# A helical minibinder on a pentapeptide repeat protein

## The site and its chemical problem

The surface chosen on this target is mostly greasy, and much of it is loop. Tryptophan, phenylalanine, valine and proline side chains offer hydrophobic area but few polar handles. Charged groups are sparse, and the glycine- and proline-rich loop exposes backbone that a binder can hydrogen-bond with. A good binder must therefore cover apolar surface while still satisfying the few polar groups.

The target is a pentapeptide repeat-containing protein from an unclassified *Brevundimonas*. The binder is a small helical protein of 93 residues. Every structure and every verdict on binding below was computed; none was measured in a laboratory.

Target sequence: MTDISSAGGPADTPANRAIIDQTKFVKTAIWLPQYAVLHFNAGVHVIKNKVFEECLFEGPGVILALEGVRFENCNLGVASDPKSLLMRPVGPKVIGAVAFEECRFVRCRFAMISFTGHEPFMAEFEQMQSRGGGQ

Starting binder sequence: MTEEELLKKRAKEAEEVLKEVEKQDPEIAKQVKEQVKKAVELVKSGKIKPKNDREILYEGYKHGSEEFDNPQLKHIVAYLFLAIFLGEVEVPN

Modelled complex:
């Protein structure tokens, strides 16, 4: 599994830019805080048009699912209560939210990651958790 | 922005959110502070030995998860715990 954690330090290097420009990740370990910093330093505040296949996302962090985000056959984490993986705001903002748009997560795993989005996404996510316990 | 600078920014945001949580439910805010204090005590006693910011965040999130199901509270615990190690926040009373 490829690991982007080696891209630490100054976020604006050629190697880091290559990661930001990469549109498809396969069997890659992604530390969400680091991935966010790479994009932020490049002036990118919404991660767009990516396909993550068989990747591991590690937090602590929040995936903000904007338009066109899809989770396909993912292991979203261990939950005895579906709500334990959903983040609903407490106060004026969500700490550590990283926005994704038009991204597909295919057979990915998520550790210490919570999810949020607009109400249609939140409702859909709750359905996935209800079925994912048996799926 | 360096990775450390982002983490400091998130630690400040966690402190701000905790103040808003305290307005809504002072008891929850107290519980958050207690979880952070417990994690600090475990480091001081040597029972946990995080080596870097990533491990500090993991330990903070783990302790938050033992008390809270709400993901935002877990993240607040994680980032406040980190903030103490960065010297940005004092250990809660």
């Amino acid at each position: 599994m490829t690991d982007i954690s080696s891209a630490g330090g100054p976020a604006d290097t050629p190697a880091n830019r290559a990661i930001i420009d990469q549109t498809k990740f396969v069997k890659t370990a992604i530390w969400l805080p680091q991935y966010a910093v790479l994009h932020f330093n490049a002036g990118v505040h919404v991660i767009k048009n990516k396909v993550f296949e068989e990747c591991l996302f590690e937090g602590p962090g929040v995936i903000l699912a904007l338009e066109g985000v899809r989770f396909e056959n993912c292991n979203l984490g261990v939950a005895s209560d579906p709500k334990s993986l959903l983040m609903r705001p407490v106060g004026p903002k969500v700490i550590g939210a990283v926005a994704f748009e038009e991204c597909r997560f295919v057979r990915c795993r998520f550790a210490m990651i919570s999810f949020t989005g607009h109400e249609p996404f939140m409702a859909e996510f709750e359905q996935m958790q209800s079925r994912g316990g048996g799926q | 922005m360096t990775e450390e600078e982002l983490l400091k920014k998130r630690a400040k945001e966690a402190e701000e959110v905790l103040k808003e949580v305290e307005k809504q439910d002072p008891e929850i805010a107290k519980q958050v502070k207690e979880q952070v204090k417990k994690a600090v005590e475990l480091v001081k006693s040597g029972k946990i030995k995080p080596k870097n910011d990533r491990e500090i965040l993991y330990e903070g999130y783990k302790h938050g998860s033992e008390e809270f199901d709400n993901p935002q509270l877990k993240h607040i615990v994680a980032y406040l715990f980190l903030a103490i190690f960065l010297g940005e926040v004092e250990v809660p009373n």

On the target, W31, P33, V37 and F40 form one hydrophobic area. The loop from M87 to G96 carries K93, and E58, P60 and M112 lie on or beside the strands. The binder met these with helices 1, 3 and 4. At each step, mutations were made in the running best, the most favourable design so far, and were kept only if the prediction improved.

## Helix 1 and the lysine at K93

The first step was a single mutation, E13D, in helix 1. Under E13D, the predicted affinity of this binder moved upward, and D13 was carried forward. In the starting design, E13 packed against the target's K93 without forming a salt bridge. D13 kept the packing and added the salt bridge. Aspartate has the same charge on a shorter side chain, and that length probably suited the pairing better.

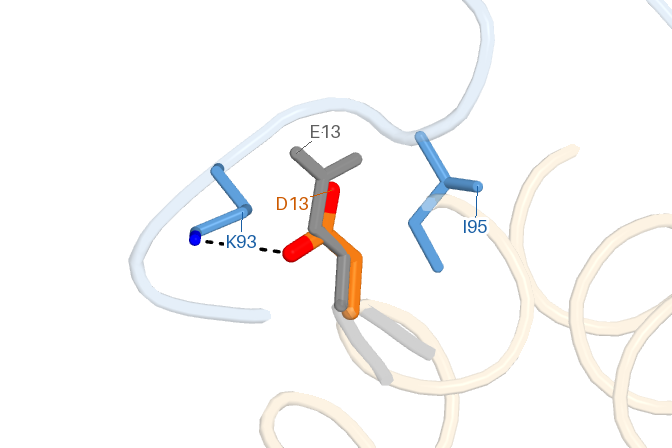
Close-up of E13D, with the old side chain in gray, the new one in orange and the target's K93 and I95 in blue. Dashes in these pictures mark polar contacts in a single prediction; the discussion ignores those that don't recur across predictions.

The next step combined D13N and V17M in helix 1 with P71R in helix 4. Under the D13N/V17M/P71R variant, interaction with the target was predicted to be strongly disfavoured, so the running best stood. Before the change, D13 paired with K93, V17 packed on K93 and I95, and P71 sat against S84, M87 and S114. The model could not place the variant reliably, so its new contacts cannot be read. Asparagine has no charge to offer K93, which may have contributed, but the three mutations cannot be separated.

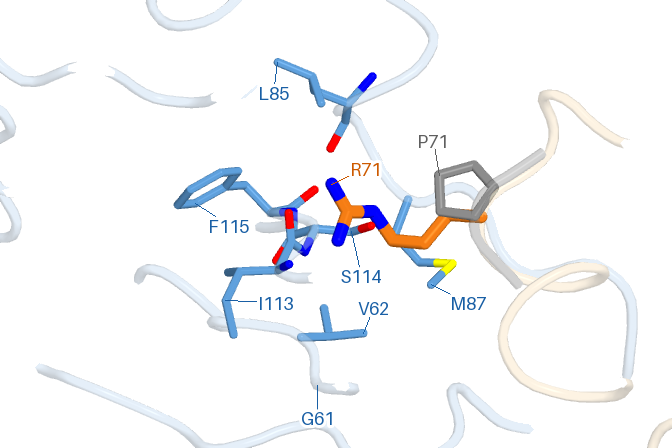
Close-up of P71R, with the variant laid onto the earlier design's pose, near the target's M87, I113 and S114.

## The loop from M87 to K93 and the surface around W31

Next came E3M in helix 1 and Q72W in helix 4. Predicted affinity for the E3M/Q72W variant stayed about the same, and neither mutation was kept. E3 had touched only Q34 of the target, whereas M3 reached W31, P33, Q34 and V37. Q72 had packed on M87 and V90, with its side chain hydrogen-bonded to the backbone of K93. W72 kept that bond and spread over M87, P89, V90 and G91. Meanwhile, the binder's M1 lost its packing on F40. That loss may have offset some of the added hydrophobic contact, though the contacts do not settle the matter.

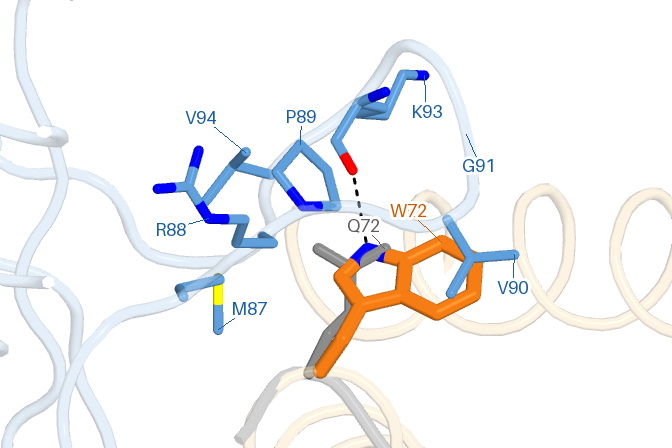
Close-up of Q72W, with the target's M87, P89, V90, G91 and K93 among the residues drawn.

Three helix 1 mutations followed: L7Y, A14L and E20S. For the L7Y/A14L/E20S variant, the interface with the target was predicted to bind worse, and the running best was unchanged. L7 had only grazed W31 and P33, A14 had made marginal contact with I95, and E20 had packed on P92. No trustworthy pose emerged for the variant. Serine is smaller than glutamate and would be expected to cover less of P92, but the two bulkier replacements could equally be responsible.

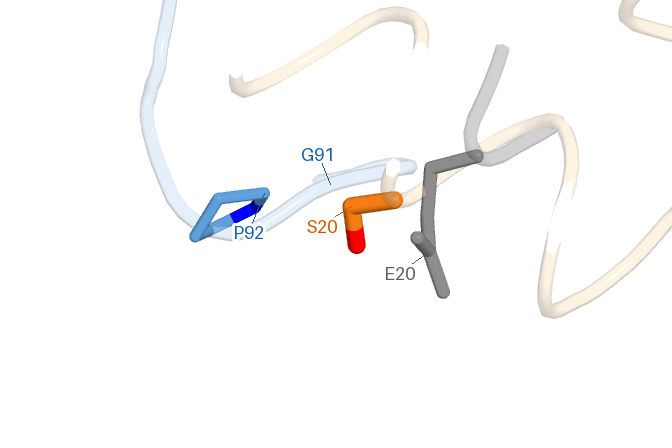
Close-up of E20S beside the target's G91 and P92.

The following step put two tyrosines into helix 4, P71Y and H75Y. Under P71Y/H75Y, the predicted affinity of this binder moved sharply downward, so P71 and H75 remained. P71 had packed on S84, M87 and S114, and H75 on P60, G61 and M87. The variant's position was too uncertain to show what replaced those contacts. Tyrosine is larger than either proline or histidine, so crowding is a possible reason, at one site or both.

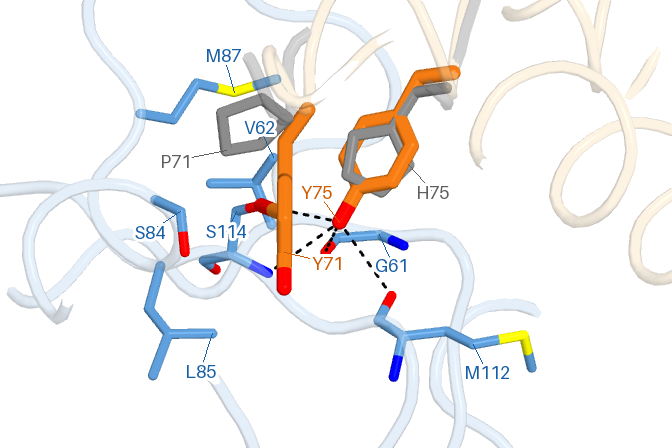
Close-up of H75Y and P71Y, with the target's G61, S84, M87, M112 and S114 among the residues drawn.

Attention then moved to L6I in helix 1 with R54K and L57Y in helix 3. Under the L6I/R54K/L57Y variant, interaction with the target was predicted to be strongly disfavoured, and all three were dropped. L6 had packed on P33, V37 and F40, while L57 had covered P60. R54 had packed on W31 and formed a salt bridge with E58. Again the variant had no dependable pose. Lysine keeps arginine's positive charge, so loss of charge cannot be the explanation, and the known contacts do not reveal which mutation did the damage.

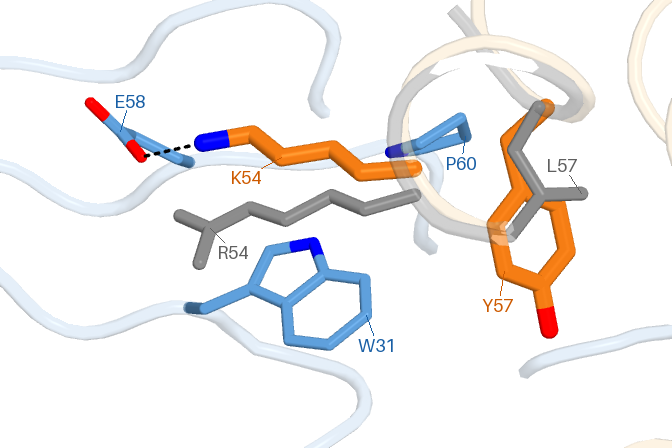
Close-up of R54K and L57Y near the target's W31, E58 and P60.

## Around I95, G96 and M112

The next step brought in three aromatic side chains: R10Y in helix 1, Y61W in helix 3 and Q72Y in helix 4. Predicted affinity for the R10Y/Y61W/Q72Y variant stayed about the same, and the running best did not change. R10 had packed only on G96; Y10 packed on I95 as well. W61 added P60 to Y61's contact with M112. Y72, however, gave up M87, V90 and the hydrogen bond to K93's backbone, touching V62 instead. V21 lost V90 and P71 lost M87, while the side chain of H75 gained a hydrogen bond to the backbone of G61. The gains around I95 and P60 may have been cancelled by the losses along the loop.

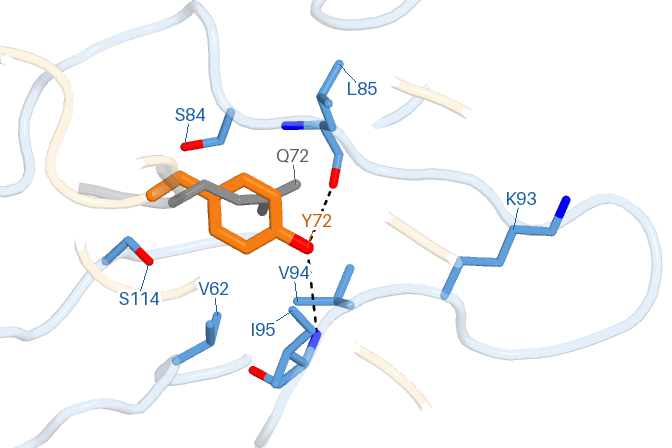
Close-up of Q72Y, with the old binder laid onto the new pose and the target's V62, K93, V94 and I95 among the residues drawn.

R10Y then returned, paired with H63S in helix 3. For the R10Y/H63S variant, the interface with the target was predicted to bind better, and both mutations were carried forward. Y10 again packed on I95 and G96, where R10 had met only G96. Position 63 had no steady contact with the target before or after. L7 now packed on W31 and P33. Tyrosine's ring probably suits I95 better than a charged arginine does, but the share owed to H63S remains unknown.

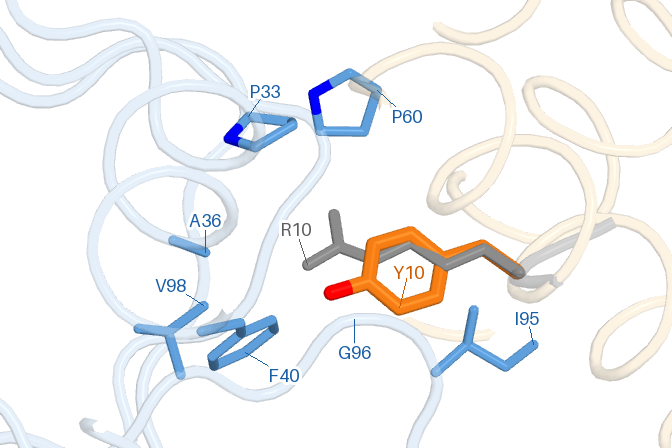
Close-up of R10Y, with the target's P60, I95 and G96 among the residues drawn.

## L6, L7 and Y79 in helices 1 and 4, and Q72 on the loop

The next combination was L6P in helix 1, N70F in the loop before helix 4, and Q72M. Under L6P/N70F/Q72M, the predicted affinity of this binder moved far downward, and none was kept. P6 held V37 and F40 but lost P33. N70's faint contact with R88 and V90 became an equally faint one with D81. Q72 had packed on M87 and V90 and hydrogen-bonded to the backbones of V90 and K93; M72 only grazed V94. The whole binder shifted, costing M1 its packing on F40 and its backbone hydrogen bond to N41, and E3 its contact with Q34. H75 gained a hydrogen bond to G61's backbone. Methionine cannot replace glutamine's side-chain hydrogen bonds, a likely part of the loss.

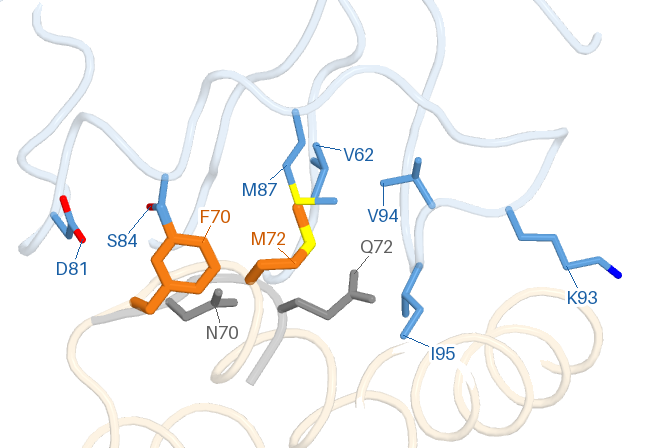
Close-up of Q72M and N70F, with the target's D81, M87, K93 and V94 among the residues drawn.

L7K and Q72A were tried next. Under the L7K/Q72A variant, interaction with the target was predicted to be heavily disfavoured, leaving L7 and Q72 in place. L7 had packed on W31 and P33, but K7 found no steady contact. A72 kept M87 and lost both V90 and the backbone hydrogen bonds. M1's backbone bond to N41, E3's contact with Q34 and Y10's packing on I95 also disappeared, while H75 gained V62 and a hydrogen bond to G61's backbone. A charged lysine is a poor match for W31 and P33, and alanine is too short to do glutamine's work; either may have weighed on the result.

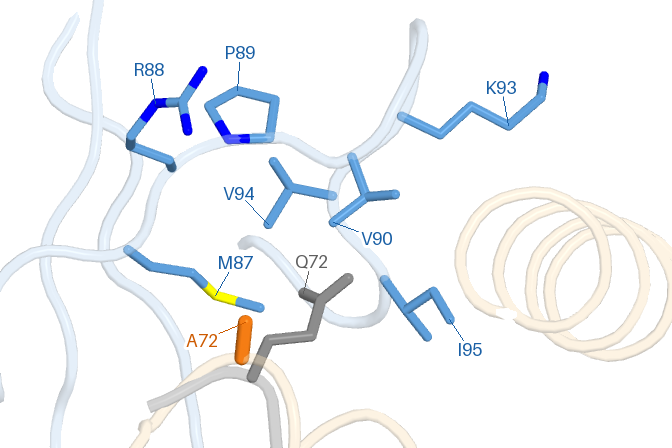
Close-up of Q72A, with the target's M87, V90, K93 and I95 among the residues drawn.

Then E3Q in helix 1 was combined with Y79Q in helix 4. Predicted affinity for the E3Q/Y79Q variant went down steeply, and the running best stood. E3 had packed on Q34. Y79 had done more, packing on I95 while its side chain hydrogen-bonded to the backbone of P60. The variant could not be positioned with confidence. Glutamine lacks the aromatic ring that covered I95, which makes Y79Q a plausible source of trouble, though E3Q was not tested apart from it.

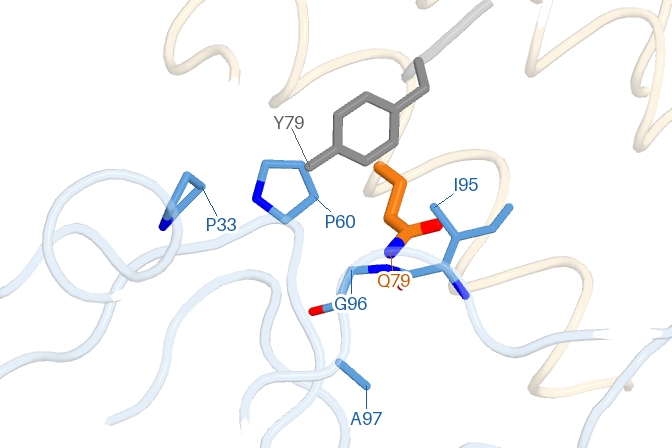
Close-up of Y79Q, with the variant laid onto the earlier design's pose and the target's P60, I95 and G96 among the residues drawn.

## Positions 35 and 81, away from the contact

The next two mutations, Q35K in helix 2 and F81L in helix 4, lay at positions with no steady target contact. For the Q35K/F81L variant, the interface with the target was predicted to bind better, and both were carried forward. Neither new side chain touched the target. Elsewhere, T2 gained P10, E3 gained W31, and D13 gained I95. Any benefit must have been indirect, and the contacts do not explain how it arose.

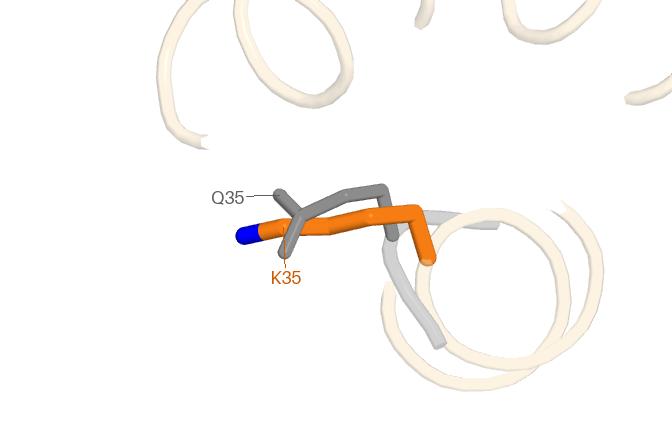
Close-up of Q35K, where no target residue is close enough to be drawn.

## K93 and its neighbours on the loop

E16W in helix 1, L57I in helix 3 and Q72K in helix 4 came next. Under E16W/L57I/Q72K, the predicted affinity of this binder moved far downward, and all three were discarded. E16 had formed a salt bridge with K93; W16 merely packed on it. I57 kept L57's contact with P60. K72 just grazed M87, losing V90 and the hydrogen bonds to the backbones of V90 and K93. L6 gained P33, but T2 lost P10, V21 lost V90, and H75 lost a hydrogen bond to M112's backbone. Removing an acid and adding a lysine both work against a positively charged K93, a likely reason for the drop.

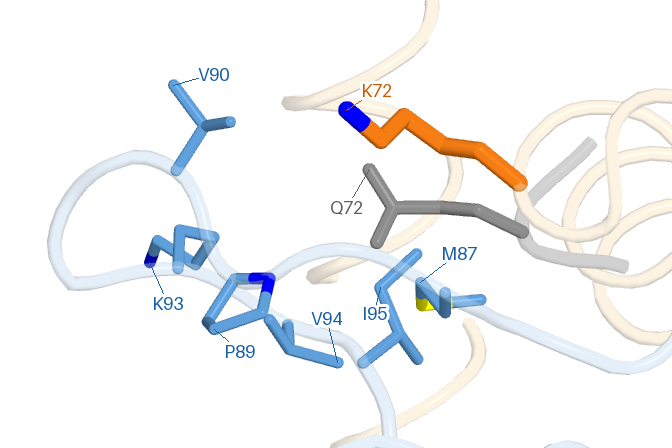
Close-up of Q72K, with the target's M87, V90, K93 and I95 among the residues drawn.

## W31, E58 and the surface from L85 to S114

The next step joined E3Y in helix 1, R54L in helix 3 and P71M in helix 4. Under the E3Y/R54L/P71M variant, interaction with the target was predicted to be favoured, and all three entered the running best. Y3 packed on W31 and Q34, as E3 had. L54 gave up R54's salt bridge with E58 but still packed on E58 and W31. M71 exchanged P71's contacts with S84 and M87 for L85, M112 and I113, keeping S114. L6 gained P33, L57 gained W31, and Y58 gained a hydrogen bond to E58. Apolar side chains probably suit W31, M112 and I113, but this step alone could not divide the credit.

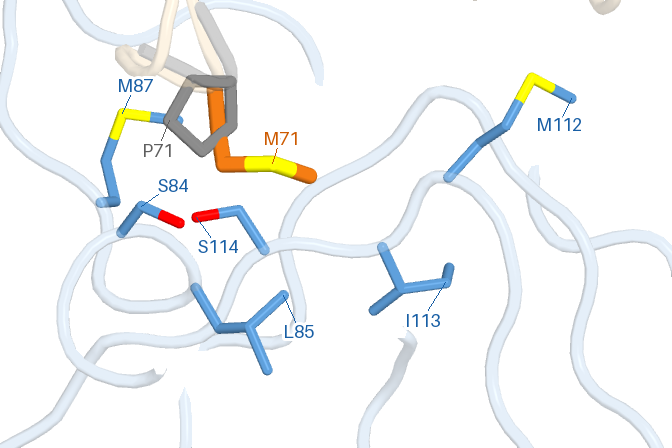
Close-up of P71M, with the target's L85, M87, M112, I113 and S114 among the residues drawn.

A single mutation, M71P, then put proline back at position 71 while leaving Y3 and L54 in place. Predicted affinity for the M71P variant went down sharply, and M71 stayed. M71 had packed on L85, M112, I113 and S114; no reliable pose showed what P71 did instead. Because nothing else changed, this result isolates the position: in this context, the design depended on M71. Methionine's longer, flexible side chain probably fills this apolar surface better than proline can.

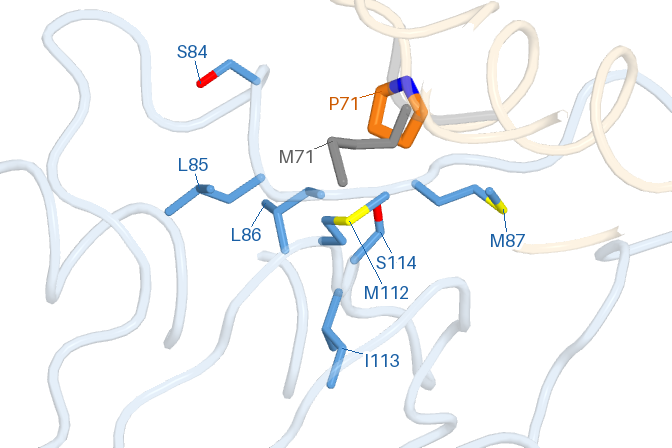
Close-up of M71P, with the target's L85, M112, I113 and S114 among the residues drawn.

## L6, V21 and Q72 along helices 1 and 4

The last step combined L6I and V21I in helix 1 with Q72D in helix 4. For the L6I/V21I/Q72D variant, the interface with the target was predicted to bind far worse, and the running best was left unchanged. L6 had packed on P33, V37 and F40, and V21 on V90. Q72 had packed on M87 and I95 while hydrogen-bonding to the backbones of V90, K93 and I95. The variant's pose was not dependable. Aspartate is shorter than glutamine and negatively charged, so it probably could not reproduce that network, but the other two mutations may have contributed.

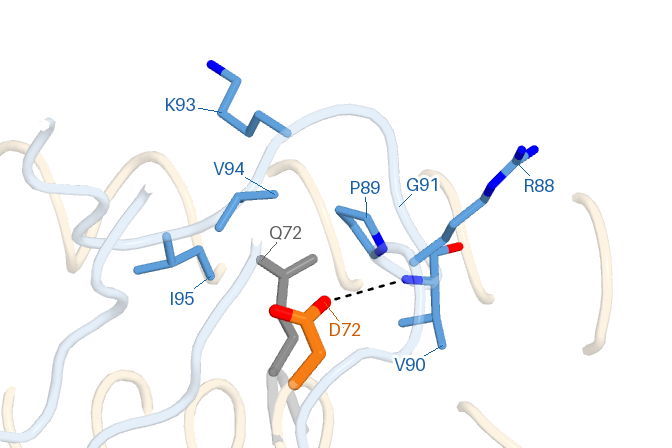
Close-up of Q72D, with the target's V90, K93, V94 and I95 among the residues drawn.

The overall best was therefore the design carrying E3Y, R10Y, E13D, Q35K, R54L, H63S, P71M and F81L, predicted to bind far better than the starting binder.

Final binder sequence: MTYEELLKKYAKDAEEVLKEVEKQDPEIAKQVKEKVKKAVELVKSGKIKPKNDLEILYEGYKSGSEEFDNMQLKHIVAYLLLAIFLGEVEVPN

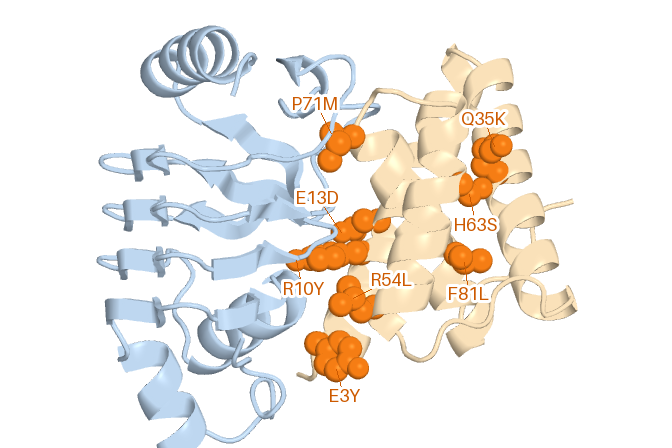
The whole final complex, with the target in pale blue, the binder in pale orange and the side chains that differ from the start shown as orange spheres.

## What this target wants from a binder

The predictions favor acids facing K93. Aspartate at 13 improved on glutamate in a direct comparison, and E16 supplied a second salt bridge. Replacements that removed either charge appeared only in losing combinations.

Around W31, P33, V37 and F40, they favor hydrophobic cover from L6, L7, L54 and L57, with Y3 alongside. Isoleucine or proline at 6 and lysine or tyrosine at 7 all came in variants that fared worse, always with other mutations. Tyrosine suits position 10 beside I95 and G96, and Y79 appears valuable for covering I95 and bonding to P60's backbone.

Position 71 wants methionine against L85, M112 and I113. Its reversal to proline is the clearest single test there, while arginine and tyrosine fell in poor combinations.

At 72, glutamine's backbone hydrogen bonds look worth protecting. Methionine, alanine, lysine and aspartate all accompanied large predicted losses, whereas tryptophan and tyrosine came in variants that merely held level. The safest reading is to avoid short or charged side chains there, and to treat positions 35, 63 and 81 as helpful for reasons the contacts do not show.